# Mutations in a minibinder against shikimate kinase

Target, shikimate kinase from Lentisphaerota: MSIQNIVLIGMPGSGKSVLGKLLSSRLGKVFVDTDALVEAAAGLSIAAIFAEHGEAEFRRLESLQVQHCSERQGLVIATGGGIVLDPGNVTLLKKHGRLYYLQRELNLLARQGRPLSCSAAALMELFERRAPLYLKAADCLVDNNADIETALQQIMDDYRENTADQWPQS

Starting binder: MKEVSDEEFDKAFDEFMKEILELMRQGKLDADEAKERFEEFFRENYNPNAEEFKKFLIENFDEILVEFFEIFSQ

Computed backbone of the complex, before any changes:
Amino acid sequence: MSIQNIVLIGMPGSGKSVLGKLLSSRLGKVFVDTDALVEAAAGLSIAAIFAEHGEAEFRRLESLQVQHCSERQGLVIATGGGIVLDPGNVTLLKKHGRLYYLQRELNLLARQGRPLSCSAAALMELFERRAPLYLKAADCLVDNNADIETALQQIMDDYRENTADQWPQS
Amino acid sequence: MKEVSDEEFDKAFDEFMKEILELMRQGKLDADEAKERFEEFFRENYNPNAEEFKKFLIENFDEILVEFFEIFSQ
């Protein structure tokens, strides 16, 4: 459908917000960010929701915003890094959307092949555990290790190719 | 700016993370104040091999901090 949503998934720092805003401008779509929607609904930052109310409450609010987005069309949706932890979120987002996994290497968390600290090691392990979930959820893999315009063009090409049946043929 | 070794940085950062997350859990530090503390930490514990890690954390602060809560909230 020509009004199909573009959904960006991936780890923190993969470029979801920057690419999402560029895509929305280039394609005439509305940009939304599920983390921002959760913050607006709660009246708190994401970090404060986690600290004061815990992960379970954050995930509940996150799923509610996913449900609201999934009922709309014509969006570019930047999602939080943990959106794929609930398969229900993925199912809902695919209803009117195509999911793009933004891949970016996190070598910056390591020093000569080892993590900088125990905290960095734990973060790297979390990212490694999530990669299979992103791969399983994705309709399209996008390499964002070069420049941002290359990744943008990859998404635009894939989107136009996979919605061609919705466009008038000349 | 005080330059520290890799080992000094690693130990200091892990202790810092534990303190910041606990202060936030107790409601004694909000997210904006926590970000200022991270910036101060990196100034007080300069390590050239951690500069990209610093940029990554600061540029993606709220999302990364949430990941740390997820990891260390037991």
């Amino acid at each position: 459908m020509s009004i199909q949503n573009i959904v960006l998934i991936g780890m923190p720092g993969s470029g979801k917000s920057v690419l999402g805003k560029l895509l929305s401008s280039r394609l005439g779509k509305v940009f939304v960010d599920t983390d921002a929607l959760v913050e607006a609904a709660a009246g708190l930052s994401i970090a404060a929701i986690f600290a004061e109310h815990g992960e379970a409450e954050f995930r509940r609010l996150e799923s509610l915003q996913v449900q609201h987005c999934s009922e709309r069309q014509g969006l570019v949706i930047a999602t939080g890094g943990g959106i794929v932890l609930d398969p229900g979120n993925v199912t809902l987002l695919k209803k009117h959307g195509r999911l793009y996994y933004l891949q970016r290497e996190l070598n910056l968390l390591a020093r000569q092949g080892r993590p900088l600290s125990c905290s960095a090691a734990a973060l790297m392990e979390l990212f490694e555990r999530r990669a299979p979930l992103y791969l399983k959820a994705a309709d399209c893999l996008v390499d964002n290790n070069a420049d941002i315009e290359t990744a943008l063009q990859q998404i635009m090409d894939d989107y136009r190719e996979n919605t061609a049946d919705q466009w008038p043929q000349s | 700016m005080k330059e520290v070794s890799d080992e000094e940085f690693d130990k200091a950062f892990d202790e810092f993370m534990k303190e910041i997350l606990e202060l936030m859990r107790q409601g004694k530090l909000d997210a904006d104040e926590a970000k200022e503390r991270f910036e101060e930490f990196f100034r007080e514990n300069y390590n050239p091999n951690a500069e990209e890690f610093k940029k990554f954390l600061i540029e993606n602060f709220d999302e990364i901090l949430v990941e740390f809560f997820e990891i260390f909230s037991q």

All structures and binding changes described here were computed by a model that evaluated predicted interfaces, and none was measured.

## 1. D14L, E52M and N60R

In the starting binder, D14 in helix 1 hydrogen-bonded to the target's S117–S119 segment. In helix 3, E52 lay against target L108, and N60 hydrogen-bonded to the backbone of target G13. Together, D14L, E52M and N60R were predicted to be strongly deleterious, and the starting binder remained the working design. The variant could not be placed reliably on the target. Leucine cannot make the hydrogen bonds of D14, which may have contributed.

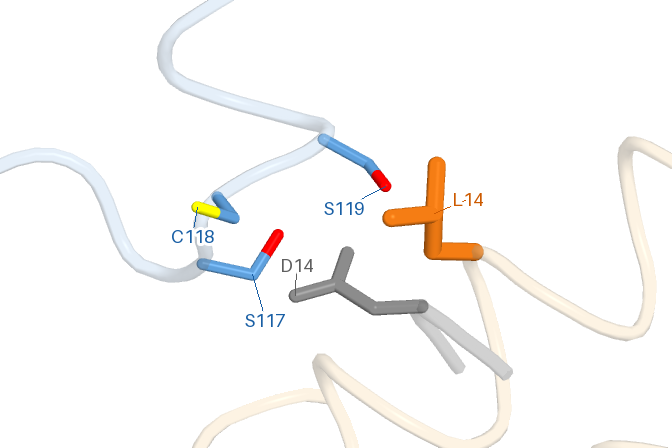
Binder mutation D14L beside target S117, C118 and S119, with the old side chain gray, the new one orange and target residues blue. Dashes in these pictures mark polar contacts in a single prediction; only those that persist from model to model count as bonds in the text.

## 2. N49E and F56R

N49E changed a binder residue touching target R111, and F56R replaced a ring lying among target P12, L106, L108, L109 and F127. Predicted binding was reduced, and neither mutation was kept. E49 still touched R111, but R56 retained only L108 from the hydrophobic patch and approached the positively charged target R104. Lost nonpolar packing and charge repulsion were plausible causes.

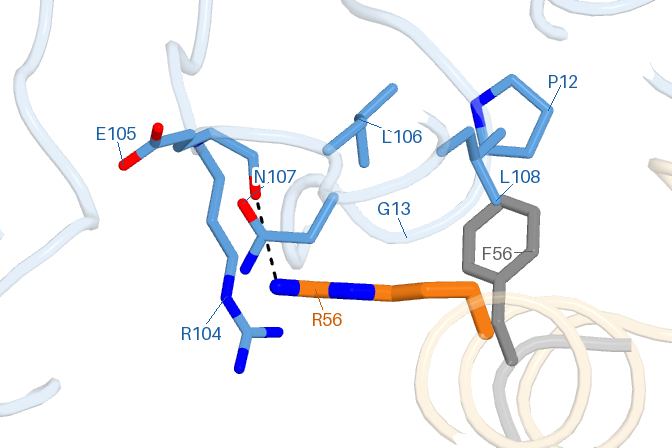
F56R with target P12, G13 and R104–L108.

## 3. F56N and E63D

The same binder ring was replaced through F56N, while E63D shortened a glutamate that touched target P12, paired with target K16 and hydrogen-bonded to the target G81 backbone. The modelled interface deteriorated sharply, so the working design stood. N56 only grazed target L106 and N107. D63 kept P12 but lost its polar partners and sat near the target's acidic D33 and D35. Either the vacated patch or the misplaced charge could have been responsible.

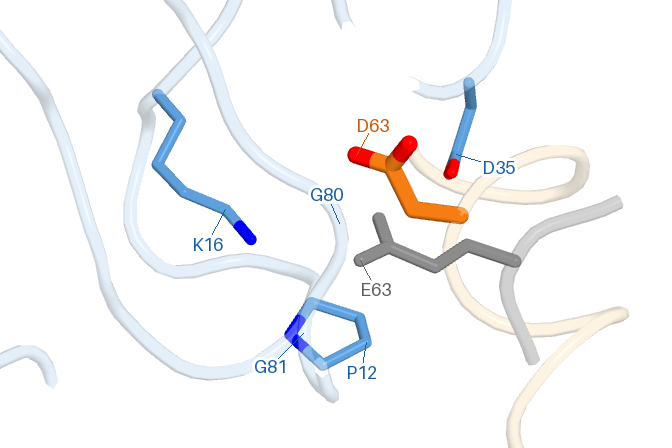
E63D with target P12, K16, D35, G80 and G81.

## 4. D6S, D14N and F53E

This variant combined D6S, D14N and F53E. Binder D6 had formed a salt bridge with target R111, D14 had bonded to target S117–S119, and F53 had rested against target L109, L116 and A120. Predicted affinity fell steeply, and the variant was discarded. No dependable binding geometry emerged, although a carboxylate would be expected to suit the nonpolar surroundings of F53 poorly.

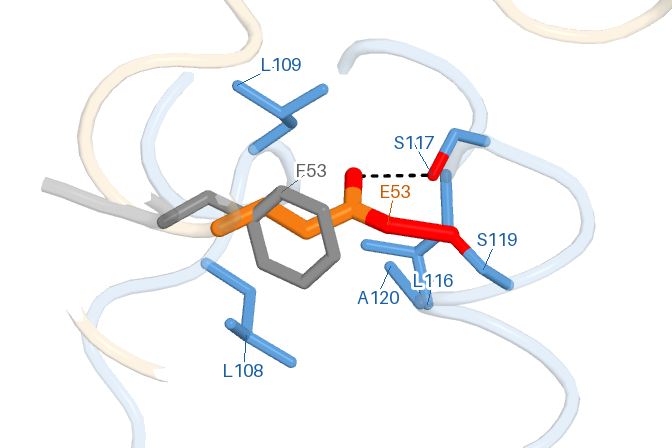
F53E with nearby target residues, including L109, L116 and A120.

## 5. M24L, R25Y and E70M

M24L and R25Y altered binder residues at the rim, near target A51. E70M replaced a glutamate that formed salt bridges with target R59 and R130 but lay close to target E55. The combination was predicted to be roughly neutral and was not adopted. L24 and Y25 stayed peripheral, while M70 touched target E55 and L85. New packing and relief of repulsion may have offset the lost salt bridges.

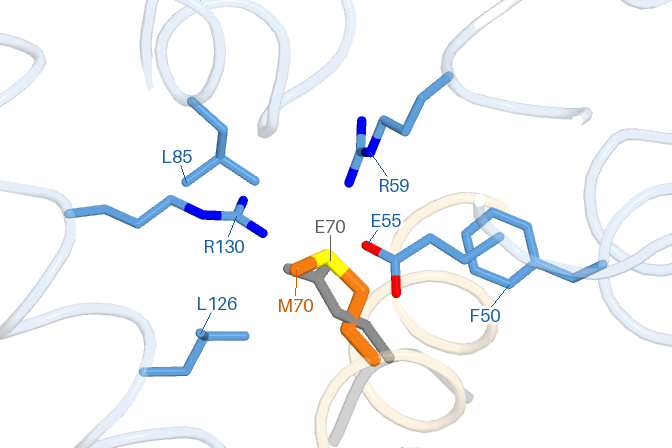
E70M among target F50, E55, R59, L85, L126 and R130.

## 6. N49S and E67D

N49S shortened the binder residue beside target R111. E67D shortened one that touched target P12, L123 and L126 and paired with target R130. Predicted binding improved, and this variant became the working design. Binder S49 and N47 now hydrogen-bonded to R111, and D67 gave up P12 while keeping the leucines and the salt bridge. Binder N60 gained contact with P12. The added hydrogen bonds may have helped, but the effects of the mutations were not separated.

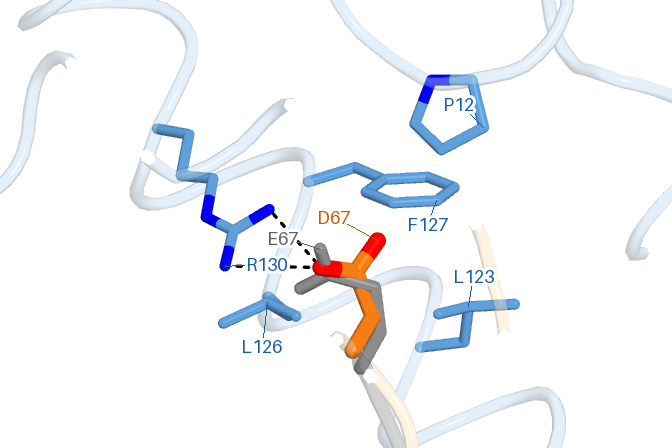
E67D with target P12, L123, L126, F127 and R130.

## 7. D10N

Binder D10 formed a salt bridge with target R111 and touched target L116 and S117. On its own, D10N was predicted to be beneficial, and it was carried forward. N10 hydrogen-bonded to the S117 backbone, while R111 lost its links to binder positions 6, 10 and 47. Unlike a carboxylate, an amide can donate a hydrogen bond, which probably suited the backbone of this target loop well enough to outweigh the lost ion pairs.

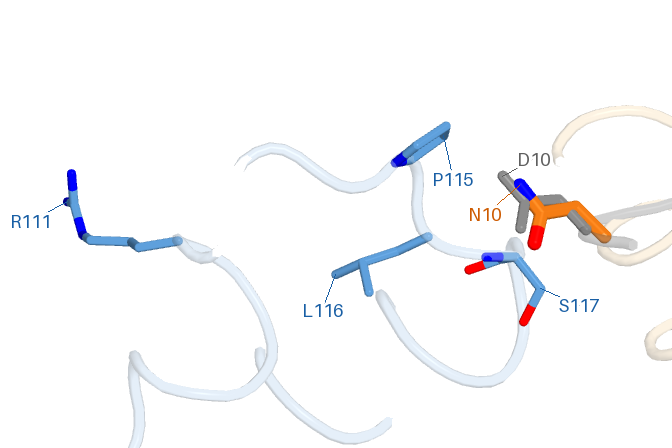
D10N beside target R111, P115, L116 and S117.

## 8. D62R, V66N and F69L

D62R, V66N and F69L all lay in binder helix 3. D62 had been near the like-charged target E39, V66 had touched target I46 and F50, and F69 had touched target F50 and A51. Predicted affinity rose, and all three entered the working design. R62 formed a salt bridge with E39, N66 kept I46, and L69 met target A47 and F50. Turning repulsion into attraction was a likely contributor, though D62R was never tested alone.

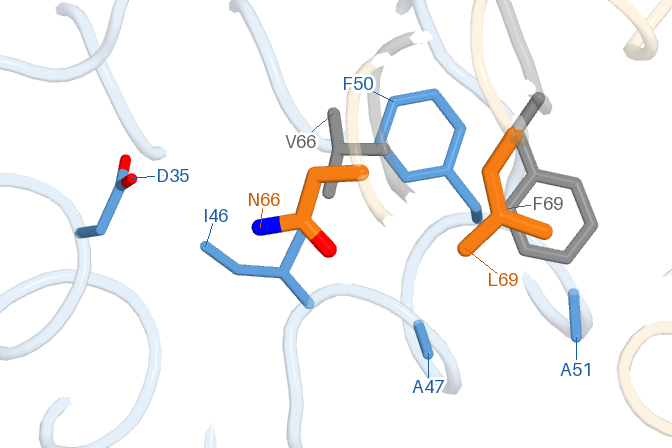
V66N and F69L with target D35, I46, A47, F50 and A51.

## 9. D6F, E52S and F68P

In the working design, binder D6 now paired with target R114, E52 touched target L108, and F68 lay against target S119 and L123. With D6F, E52S and F68P, predicted binding was greatly reduced, and none was retained. The binder's position on the target became uncertain. A proline well within helix 3 may have distorted it, and phenylalanine could not have preserved the D6 salt bridge.

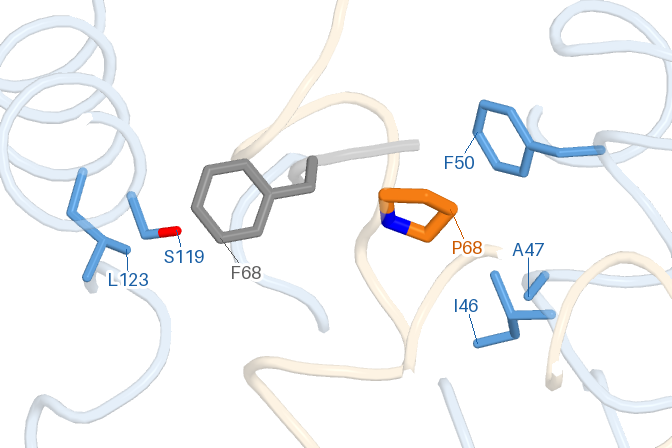
F68P with target I46, A47, F50, S119 and L123.

## 10. M17Y, R25I and D67S

M17Y changed a binder residue touching target S119, and R25I changed one that skimmed target A51. D67S replaced the aspartate that contacted target L126 and paired with target R130. The set was predicted to be highly deleterious and was dropped. Y17 kept S119 and I25 settled against target A47 and A51, but S67 made only marginal contacts. Loss of the R130 salt bridge may have mattered, as may the broken links from binder D6 to target R114 and from binder N10 to target P115.

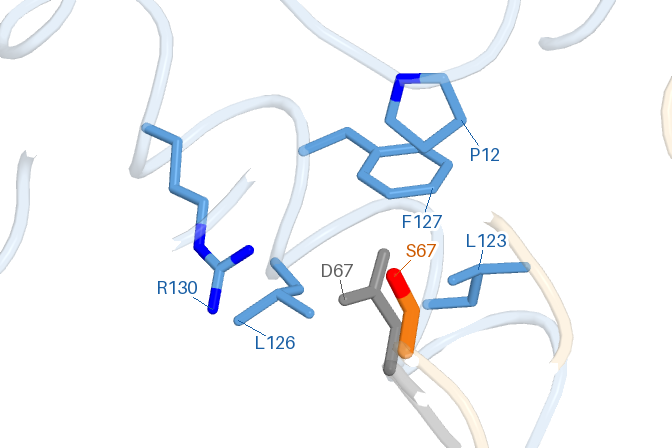
D67S with target P12, L123, L126, F127 and R130.

## 11. N10D, D67L and I71L

N10D reverted a binder residue that by now hydrogen-bonded to target R114 and the target P115 backbone. D67L replaced the partner of target R130, and I71L altered a side chain lying against target A122, L123 and L126. The modelled interface deteriorated markedly, leaving the working design as it was. D10 returned to target R111, and L71 lost L123. L67 touched target P12, L123 and L126 but could not pair with R130. Nonpolar contact may have been a poor substitute for that charge, and the reversion also undid an earlier predicted gain.

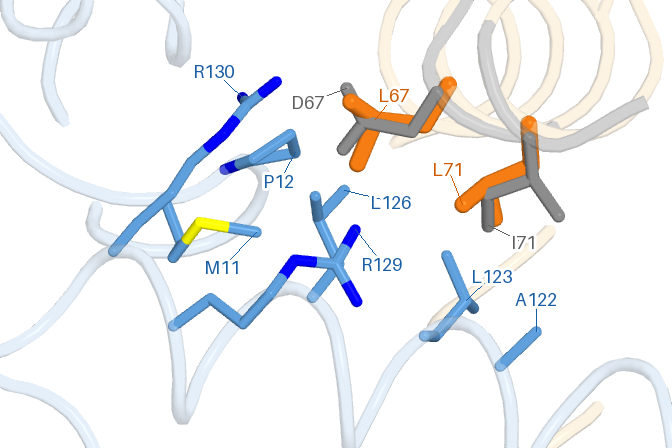
D67L and I71L with target residues including P12, A122, L123, L126 and R130.

## 12. E22D, D30T and E52P

E22D and D30T affected binder residues with no persistent target contact, and E52P replaced the glutamate against target L108. The modelled interface improved, and the variant became the working design. P52 kept L108, D22 and T30 still had no stable target partner, and a backbone hydrogen bond from binder S49 to target R111 disappeared. These contacts did not explain the gain. Proline is often tolerated near the start of a helix and might have stiffened this one.

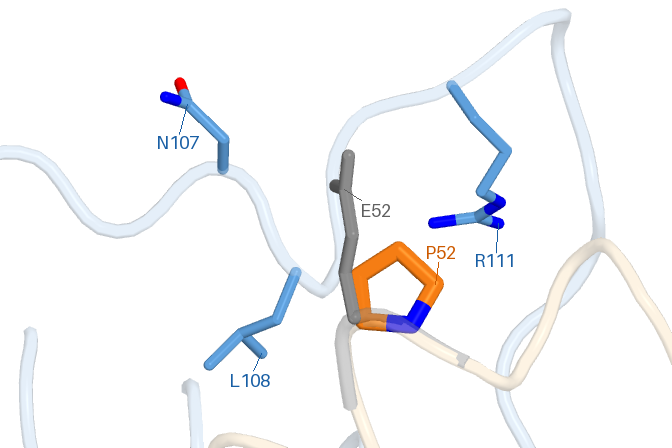
E52P beside target N107, L108 and R111.

## 13. F9Q, F68H and E70K

Binder F9 only brushed target R114, F68 contacted target S119 and L123, and E70 paired with target R59 and R130. F9Q, F68H and E70K produced a large fall in predicted affinity and were not kept. No reliable complex was obtained. A lysine facing the arginines would be expected to repel them, unlike the uncharged methionine of variant 5, and histidine may have weakened packing at position 68.

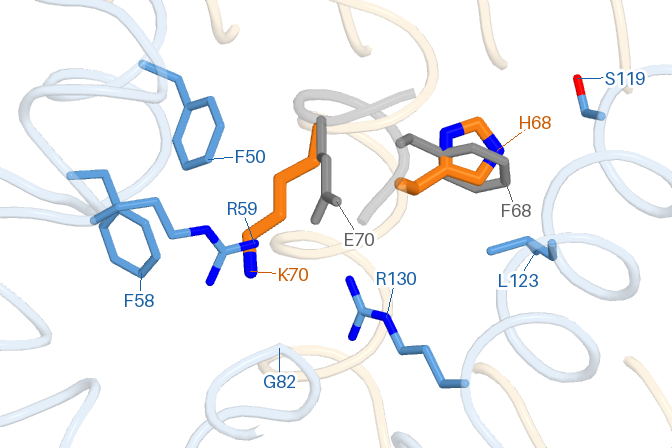
E70K and F68H with target residues including F50, R59, S119, L123 and R130.

## 14. N10V, F13Y and E63L

N10V replaced the binder amide bonded to target R114 and P115, F13Y added a hydroxyl to the ring against target S119, and E63L replaced the partner of target K16. Predicted binding was severely reduced, and the working design was retained. The model found no convincing placement for the variant. Neither valine nor leucine could have supplied the original polar interactions, which was one possible explanation.

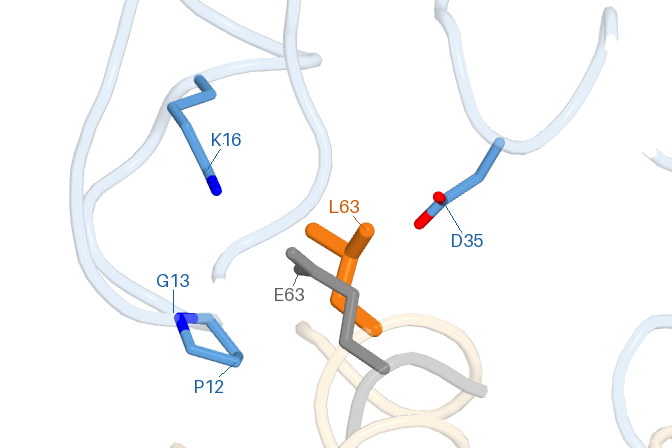
E63L with target P12, G13, K16 and D35.

## 15. N10L, F13Y and F72S

N10L changed the same binder amide, again alongside F13Y next to target S119, while F72S removed a ring in slight contact with that serine. This combination was predicted to be strongly deleterious and was set aside. Its binding mode was unresolved. As in variant 14, a nonpolar residue at position 10 may have been costly, but the shared F13Y could also have contributed.

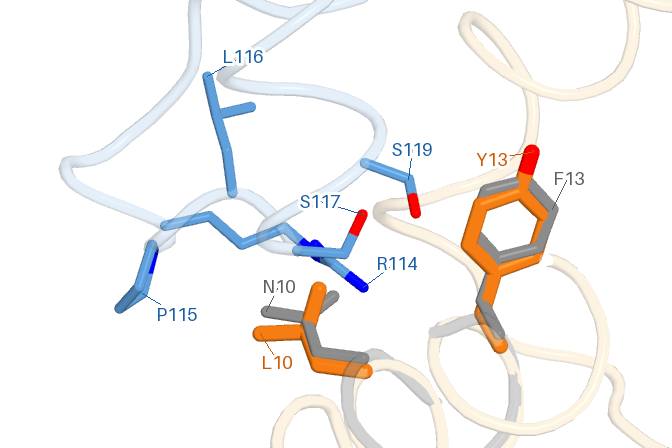
N10L and F13Y, laid onto the earlier design's pose, with target R114–S117 and S119.

## 16. N10D, P52A and L69F

N10D altered the binder's link to target R114 and P115, P52A its contact with target L108, and L69F its contact with target A47 and F50. Predicted affinity fell substantially, and the mutations were not adopted. F69 kept the same partners, whereas A52 scarcely reached L108. D10 again paired with target R111, while binder D6, N47 and S49 lost contacts with R114. This exchange of arginine partners was a plausible cause, consistent with the preference for asparagine in variant 7.

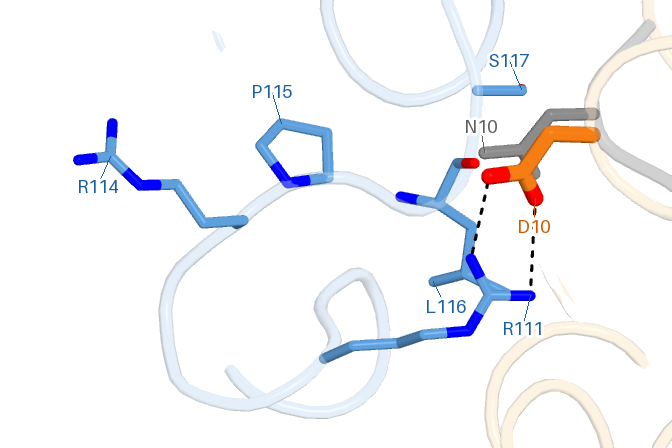
N10D with target R111 and R114–S117.

## Final design and target preferences

The best design was variant 12, which carried D10N, E22D, D30T, N49S, E52P, D62R, V66N, E67D and F69L. Its interface was modelled with confidence, and its predicted binding was greatly improved over the start.

Final binder: MKEVSDEEFNKAFDEFMKEILDLMRQGKLTADEAKERFEEFFRENYNPSAEPFKKFLIENFREILNDFLEIFSQ

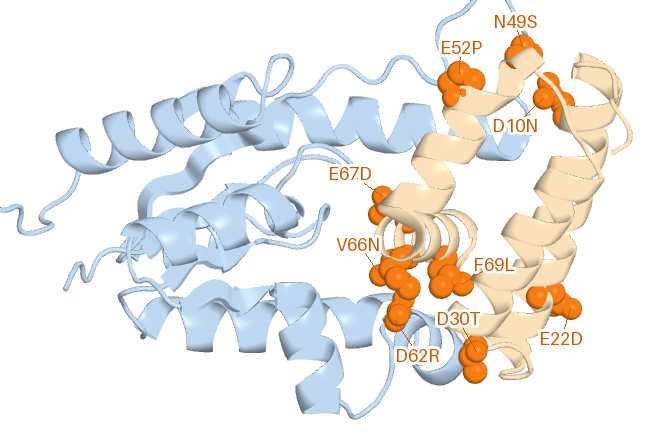
The final complex, with the target pale blue, the binder pale orange and side chains that differ from the start as orange spheres.

The predictions favored a binder whose helix 3 combined nonpolar packing with matched charges. Binder F53 and F56 covered the target patch around L106, L108, L109, A120 and F127. Binder I64, F68 and I71 gathered around target L123, and L69 met target A47 and F50. The favored charges were glutamate at binder position 63 for target K16, aspartate at 67 for target R130, and arginine at 62 for target E39. Binder E70 paired with target R59 and R130, although a variant carrying methionine there was about neutral.

Along the target's R114–S119 segment, the predictions favored hydrogen-bonding side chains at binder positions 10, 14, 47 and 49, with D6 paired to R114. Asparagine at 10 was the only preference isolated by a single mutation, so the others remained inferences. Disfavored variants carried polar replacements for binder F53 or F56, a shortened or nonpolar residue at 63, an uncharged residue at 14 or 67, lysine at 70, or an acidic or aliphatic residue at 10. Proline was accommodated at 52, near the start of helix 3, whereas the variant with proline at 68 was strongly disfavored.